Swapping side chains on a nanobody against a DUF4087 protein

The target was a DUF4087 domain-containing protein from Alphaproteobacteria, and the sequence used may cover just one domain of it.

Target sequence: MPGLSILFFLLASPLETRCGWLDNPSPANWWLTDRDGEWVLMLQGAHDRNGFIDAPWDTGAGDWVETNGSYGYGCGCFIGSVDPATGWATSVIRVQPLPLAQCRQDPALPPR

The site spanned several strands, neighbouring loops and a short stretch of helix. The binder was a 122-residue nanobody, numbered here sequentially along its chain rather than by an antibody scheme.

Starting binder: QVQLVETGGGLVQAGGSLRLSCAASGNIFIFDVMGWYRQAPGKQRELVAAIDDDRSAIYADSVQGRFTISRDNAKNAVYLQMNSLTPEDTAVYFCNAIKLPDDAALSSENYWGQGTQVTVSS

At the start, binder D32 in CDR1 and D53 in CDR2 formed salt bridges with target R94. Binder V33, I58, I98 and L100 covered a hydrophobic patch around target I79 and I93. Framework Y37 and L47 met target P14 and L15, while CDR3 reached target T17 and Q102.

All structures and binding outcomes here came from a prediction model, and none was measured in an assay. Every swap was made in the binder, on the best design so far.

Step 1. D54→F/A104→G changed a CDR2 residue that grazed target P56 and a CDR3 residue that grazed target Q102. The pair was predicted to be beneficial and was kept. F54 packed against P56, while G104 only brushed target L98 and Q102. Aromatic rings sit well against proline, which may explain the gain, although neither swap was tested alone.

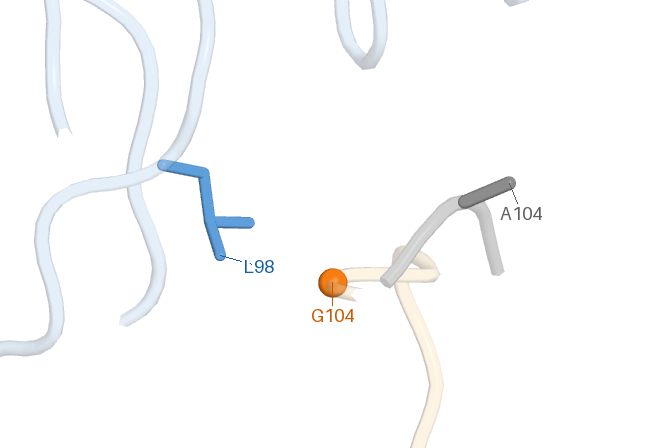
A104→G near target L98, with the old binder laid onto the new pose, the old side chain in gray, the new one in orange and the target in blue. In every panel, a dashed line is a polar contact in that particular model; a bond that most other predictions lack is treated as absent in the text.

Step 2. L106→K replaced a CDR3 leucine that rested against target C19, L98, Q102 and D106. It was predicted to weaken binding and was dropped. The lysine found no stable partner, although binder L100 gained contact with target T17 and the G104 backbone hydrogen-bonded to Q102. Despite the nearby aspartate, this spot probably suited a nonpolar side chain better than a charge.

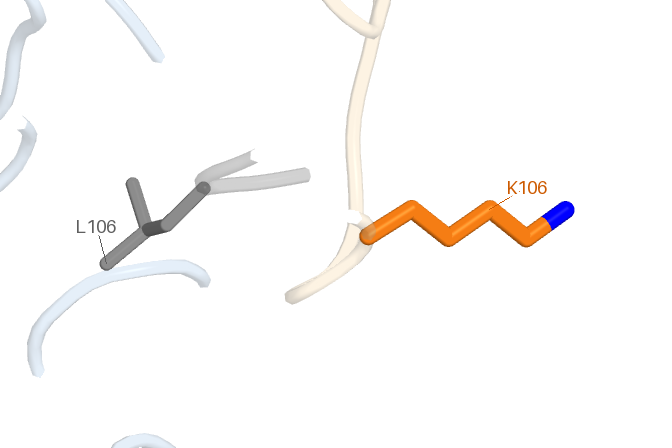
L106→K, with the old binder laid onto the new pose and no target residue close enough to draw.

Step 3. S108→R altered the CDR3 serine that lay against target T17 and hydrogen-bonded to it. The variant was far inferior by the score and was discarded. The model could not place it reliably on the target. A long, charged arginine plausibly did not fit where a small hydroxyl had made a close contact.

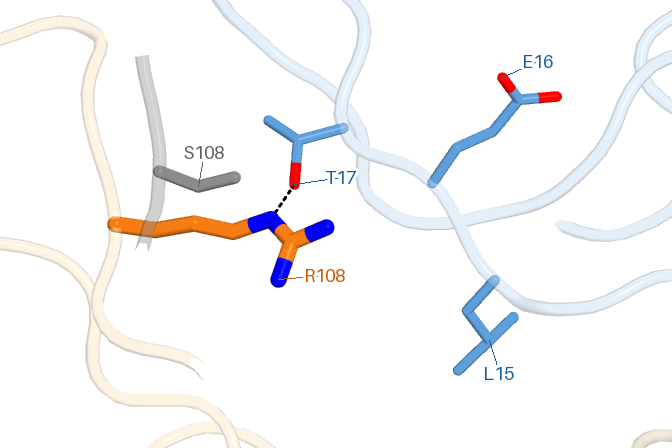
S108→R beside target L15, E16 and T17.

Step 4. In L100→Q, the CDR3 leucine touching target I79 and Q96 became an amide of similar size. This was predicted to be strongly deleterious, so leucine stayed. No trustworthy pose emerged. A likely cause was the cost of burying a polar group against isoleucine, which cannot replace the hydrogen bonds lost with water.

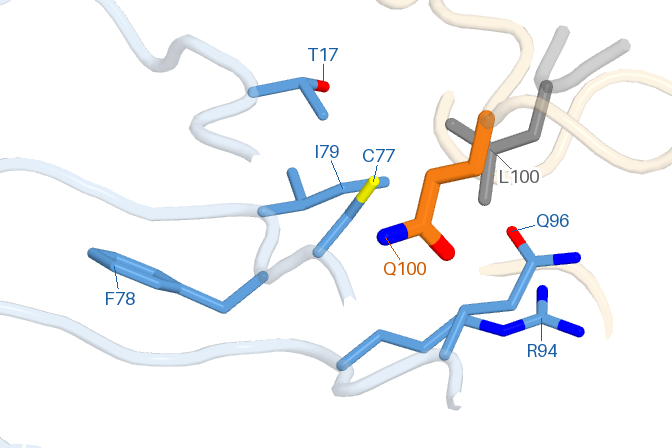
L100→Q among target T17, C77, I79 and Q96.

Step 5. I58→L moved the branch point of a CDR2 side chain lying on target I93. The swap was predicted to strengthen binding and was carried forward. Leucine touched the same residue, so the contacts did not explain the gain; its shape may simply have fitted better.

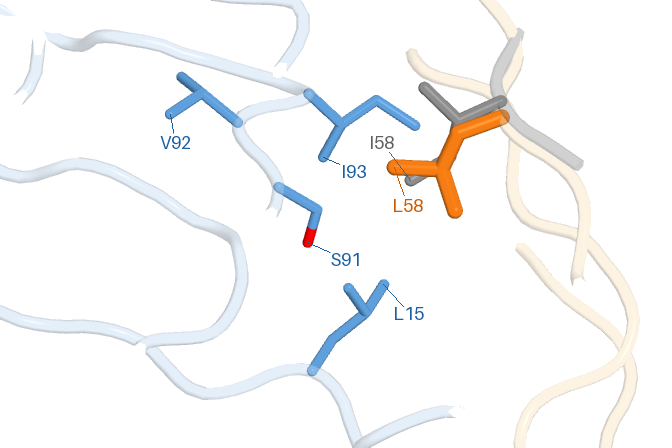
I58→L near target L15, S91, V92 and I93.

Step 6. A105→V enlarged a CDR3 residue that had only glancing contact with target Q102. The result was inferior by the score and was set aside. Valine hardly reached Q102 either, leaving no clear explanation at the interface. Its branching near the backbone may have constrained the loop.

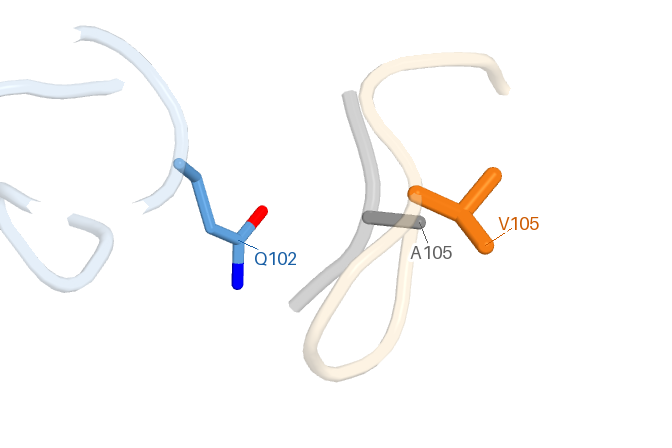
A105→V beside target Q102.

Step 7. D52→S removed a charge from CDR2, where the aspartate lay against target P56. Predicted to be beneficial, it joined the best design so far. Serine packed against target R94, binder F54 now reached R94 too, and binder L100 touched target T17. A smaller, neutral residue probably let the loop settle around the arginine, which already had acidic partners.

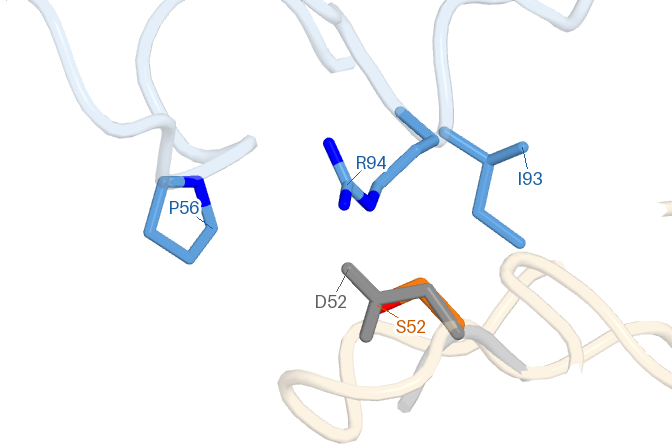
D52→S with target P56, I93 and R94.

Step 8. L58→K/L100→M changed a CDR2 leucine then resting on target S91 and a CDR3 leucine on target T17, I79 and Q96. Together they were predicted to weaken binding, and both were dropped. K58 touched S91 and I93, and M100 added target C77 and F78 to the old contacts, but binder L106 lost target C19 and Q102. Either that loss or a charge beside I93 could have been responsible.

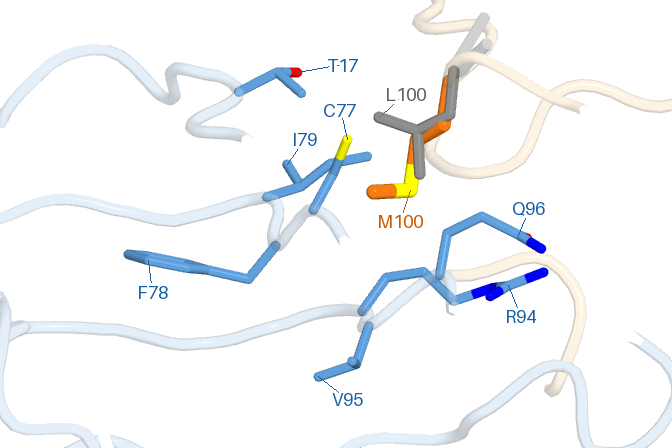
L100→M among target T17, C77, F78, I79 and Q96.

Step 9. D53→S/F54→R replaced two CDR2 neighbours, the aspartate salt-bridged to target R94 and the ring lying on target P56 and R94. The pair was predicted to be strongly deleterious and was rejected. S53 made only a hydrogen bond to R94, and R54 kept only P56. Binder S52 lost R94, while binder D32 packed against it but came near the like charge of target D58. Removing an acid and adding a base beside an arginine probably spoiled the charge match, though the two effects could not be separated.

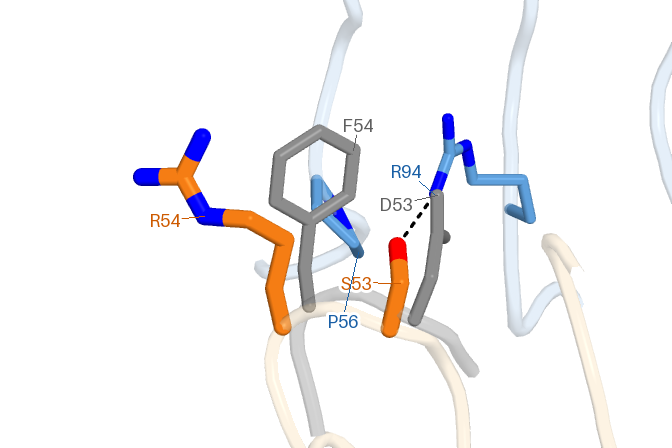
D53→S/F54→R beside target P56 and R94.

Step 10. S56→Y put a large ring in CDR2, where serine had skimmed target D54, A55, P56 and I93. This design was superior by the score and became the best design so far. Tyrosine packed against all four and target G51, while binder F54 gained target W57 and binder L58 lost target S91. The ring appeared to fill space that serine had left open.

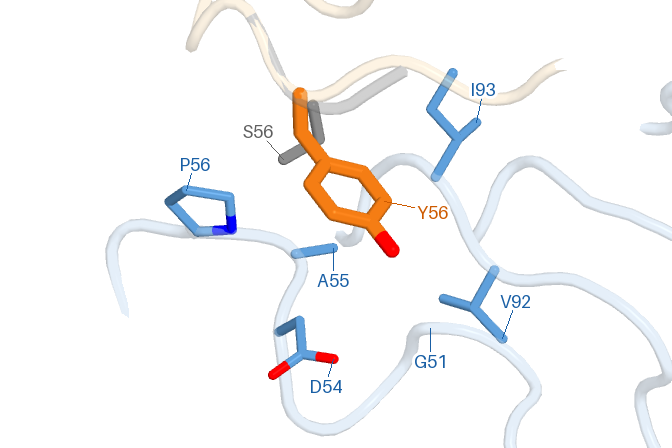
S56→Y among target G51, D54, A55, P56 and I93.

Step 11. Y56→K exchanged that ring, spread over target G51, D54, A55, P56 and I93, for a flexible, charged chain. The model predicted weaker binding, and tyrosine was retained. Lysine hydrogen-bonded to the backbone of target G51 and V92 and still touched P56 and I93, but binder V33 lost target R94. The new hydrogen bonds apparently could not make up for the broad packing of a ring.

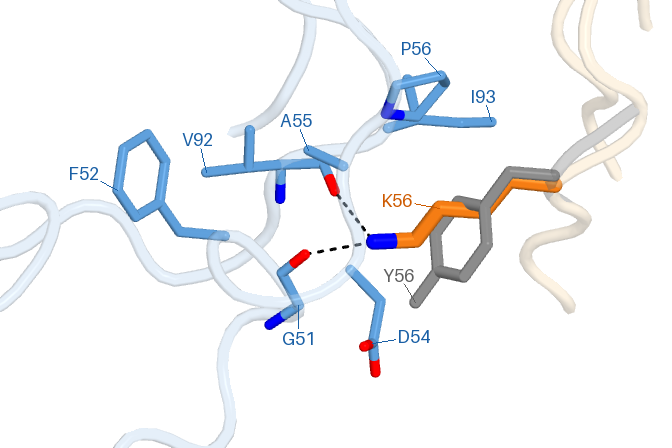
Y56→K with target G51, P56, V92 and I93.

Step 12. L100→A shortened the CDR3 side chain on target T17, I79 and Q96. The swap was predicted to be neutral and was not adopted. Alanine kept only Q96, binder L106 lost target C19 and Q102, and the backbone hydrogen bond to Q102 passed from binder G104 to D102. This suggested that glutamine had suffered in step 4 from its polarity more than from the loss of leucine's packing.

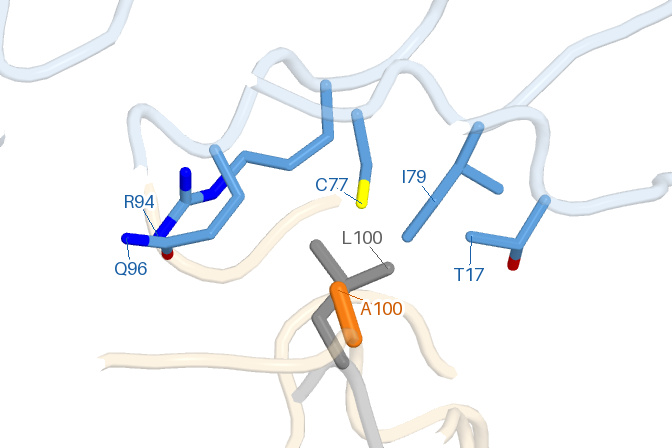
L100→A near target T17, I79 and Q96.

Step 13. F54→Y added a hydroxyl to the CDR2 ring against target P56, W57 and R94. Predicted binding was about the same, so phenylalanine stayed. Tyrosine touched the same residues, suggesting that the ring did the work and the hydroxyl added little.

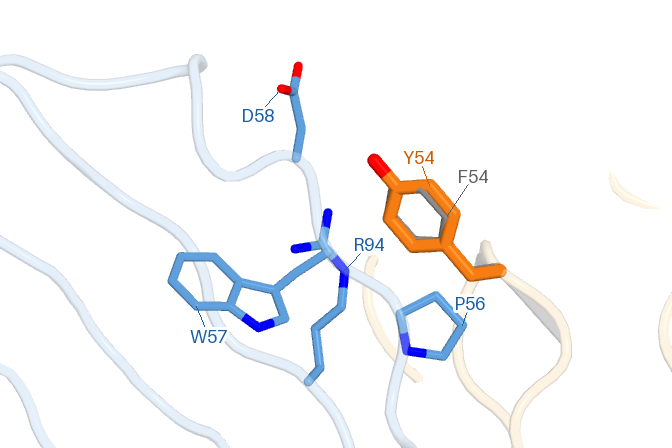
F54→Y with target P56, W57, D58 and R94.

Step 14. G104→K/L106→F changed two CDR3 residues. The glycine's backbone had hydrogen-bonded to target Q102, and the leucine had touched target C19, C75, Q102, C103 and D106. The pair was level by the score and was not carried forward. K104 had no lasting contact, F106 kept only Q102, and binder S108 lost its hydrogen bond to target T17, while binder P101 gained target L98. The contacts did not explain why these losses cost so little, but the loop may have had several comparable arrangements.

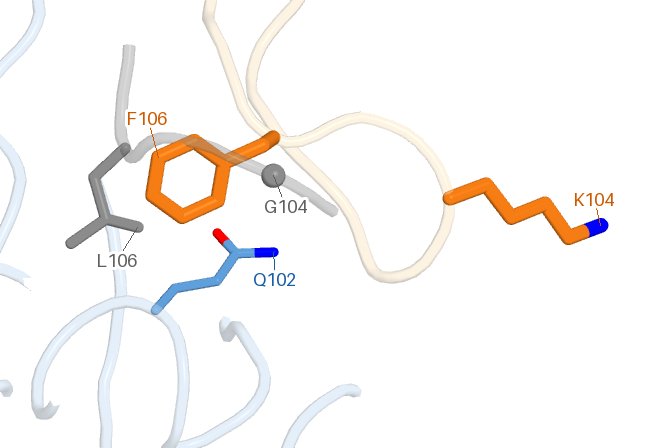
G104→K/L106→F near target Q102, with the old binder laid onto the new pose.

Step 15. D32→Y replaced the CDR1 aspartate salt-bridged to target R94. The predicted effect was neutral, and the aspartate remained. Tyrosine held no consistent contact, but CDR3 adjusted: binder I98 gained target L15, L100 traded target T17 for R94, and D103 took over the hydrogen bond to target Q102 from G104. The salt bridge seemed dispensable, perhaps because binder D53 was still available to R94.

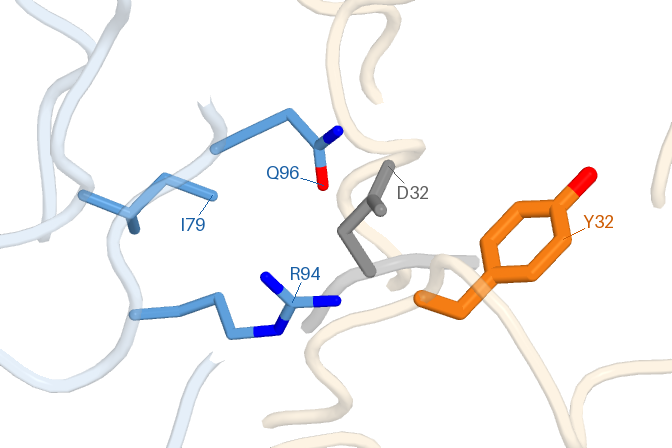
D32→Y near target I79, R94 and Q96.

Step 16. I51→W introduced the largest side chain at a CDR2 position with only marginal contact to target I93. It was predicted to weaken binding sharply and was discarded. Tryptophan likewise only grazed I93, so the interface offered no explanation. This position usually points into a nanobody's core, where extra bulk could have distorted CDR2.

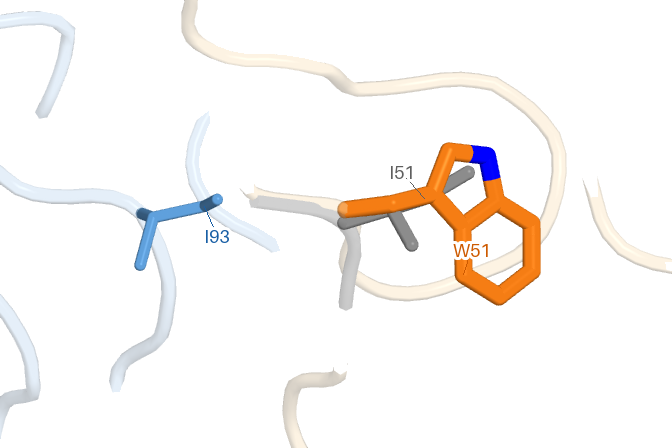
I51→W near target I93.

Step 17. S52→R lengthened the CDR2 residue tucked against target R94. The variant scored as far inferior, so serine was kept. Its placement on the target was too uncertain to read contacts from. Arginine probably crowded the space and repelled R94, consistent with the preference for a small, neutral residue inferred in step 7.

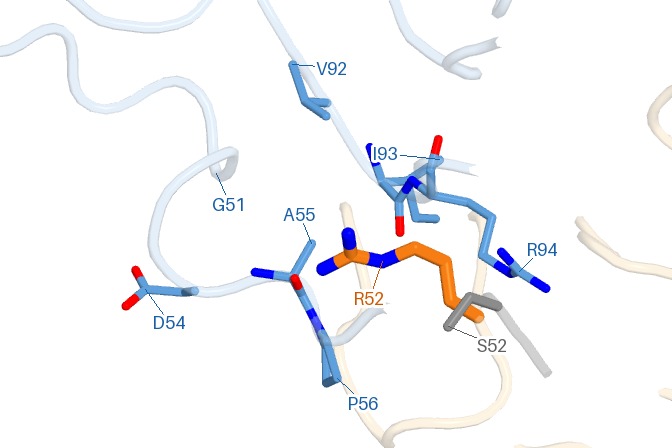
S52→R near target P56, I93 and R94, with the variant laid onto the earlier design's pose.

Step 18. Y56→W enlarged the CDR2 ring covering target G51, D54, A55, P56 and I93. This was predicted to be neutral and left the best design so far unchanged. Tryptophan kept all those contacts except G51. Alongside serine and lysine, it suggested that a broad aromatic face mattered more than the particular ring.

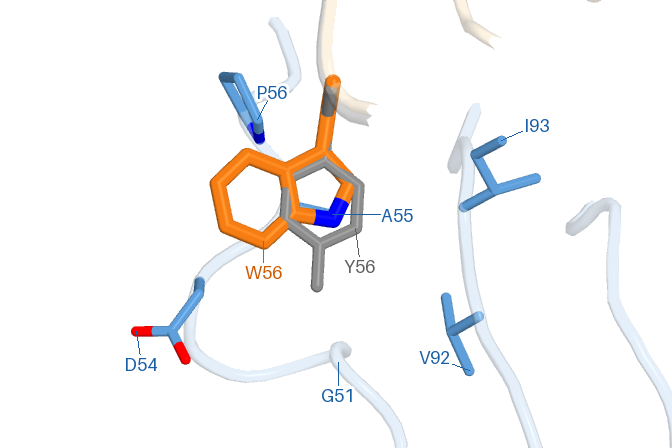
Y56→W among target G51, D54, A55, P56 and I93.

Step 19. D32→L exchanged the CDR1 salt bridge to target R94 for a nonpolar side chain. It was neither superior nor inferior by the score and was not kept. Leucine packed against target I79, R94 and Q96, but binder V33 lost R94 and binder L100 lost target T17 and I79. Gains and losses may have cancelled, and as in step 15 the charge seemed optional.

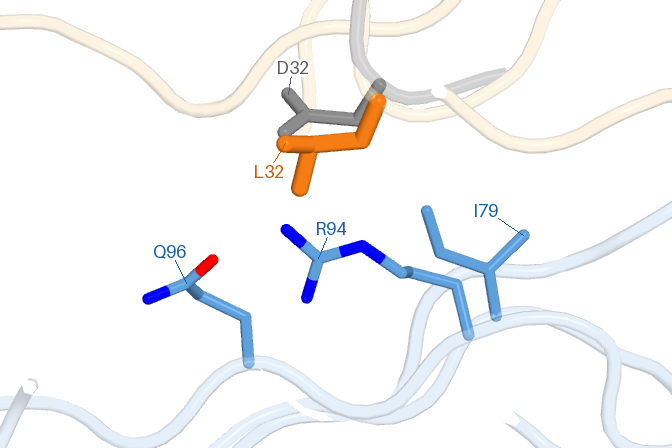
D32→L with target I79, R94 and Q96.

The best design overall came from step 10 and carried D52→S/D54→F/S56→Y/I58→L/A104→G. It was far superior to the start by the score, and its interface was predicted with confidence.

Final binder: QVQLVETGGGLVQAGGSLRLSCAASGNIFIFDVMGWYRQAPGKQRELVAAISDFRYALYADSVQGRFTISRDNAKNAVYLQMNSLTPEDTAVYFCNAIKLPDDGALSSENYWGQGTQVTVSS

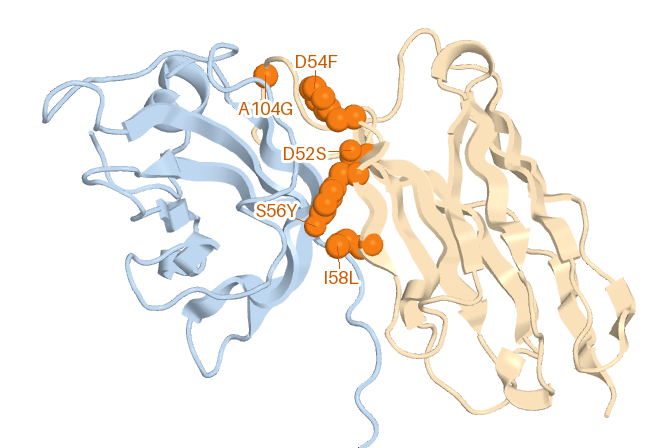
The final complex, with the target in pale blue, the binder in pale orange and the side chains that differ from the start as orange spheres.

Against this target, the predictions favored a CDR2 that packed closely around target P56, I93 and R94. That meant a small, neutral residue at binder position 52, an aromatic ring at 56 and leucine at 58. They also supported a ring at 54 and the D53 salt bridge to R94, although the evidence for both came largely from paired swaps. The second salt bridge, from binder D32, was replaceable.

In CDR3, the predictions favored nonpolar residues at binder 100, beside target I79, and at 106, near target Q102, with some freedom in size. Serine suited 108, against target T17. Binder V33, Y37, L47 and I98 also supported the modelled interface but were never varied.

The changes predicted to weaken binding, and so to be avoided, were arginine at binder 52 or 108, lysine at 56 or 106, glutamine at 100, and tryptophan at 51 or valine at 105, where added bulk gained no contact.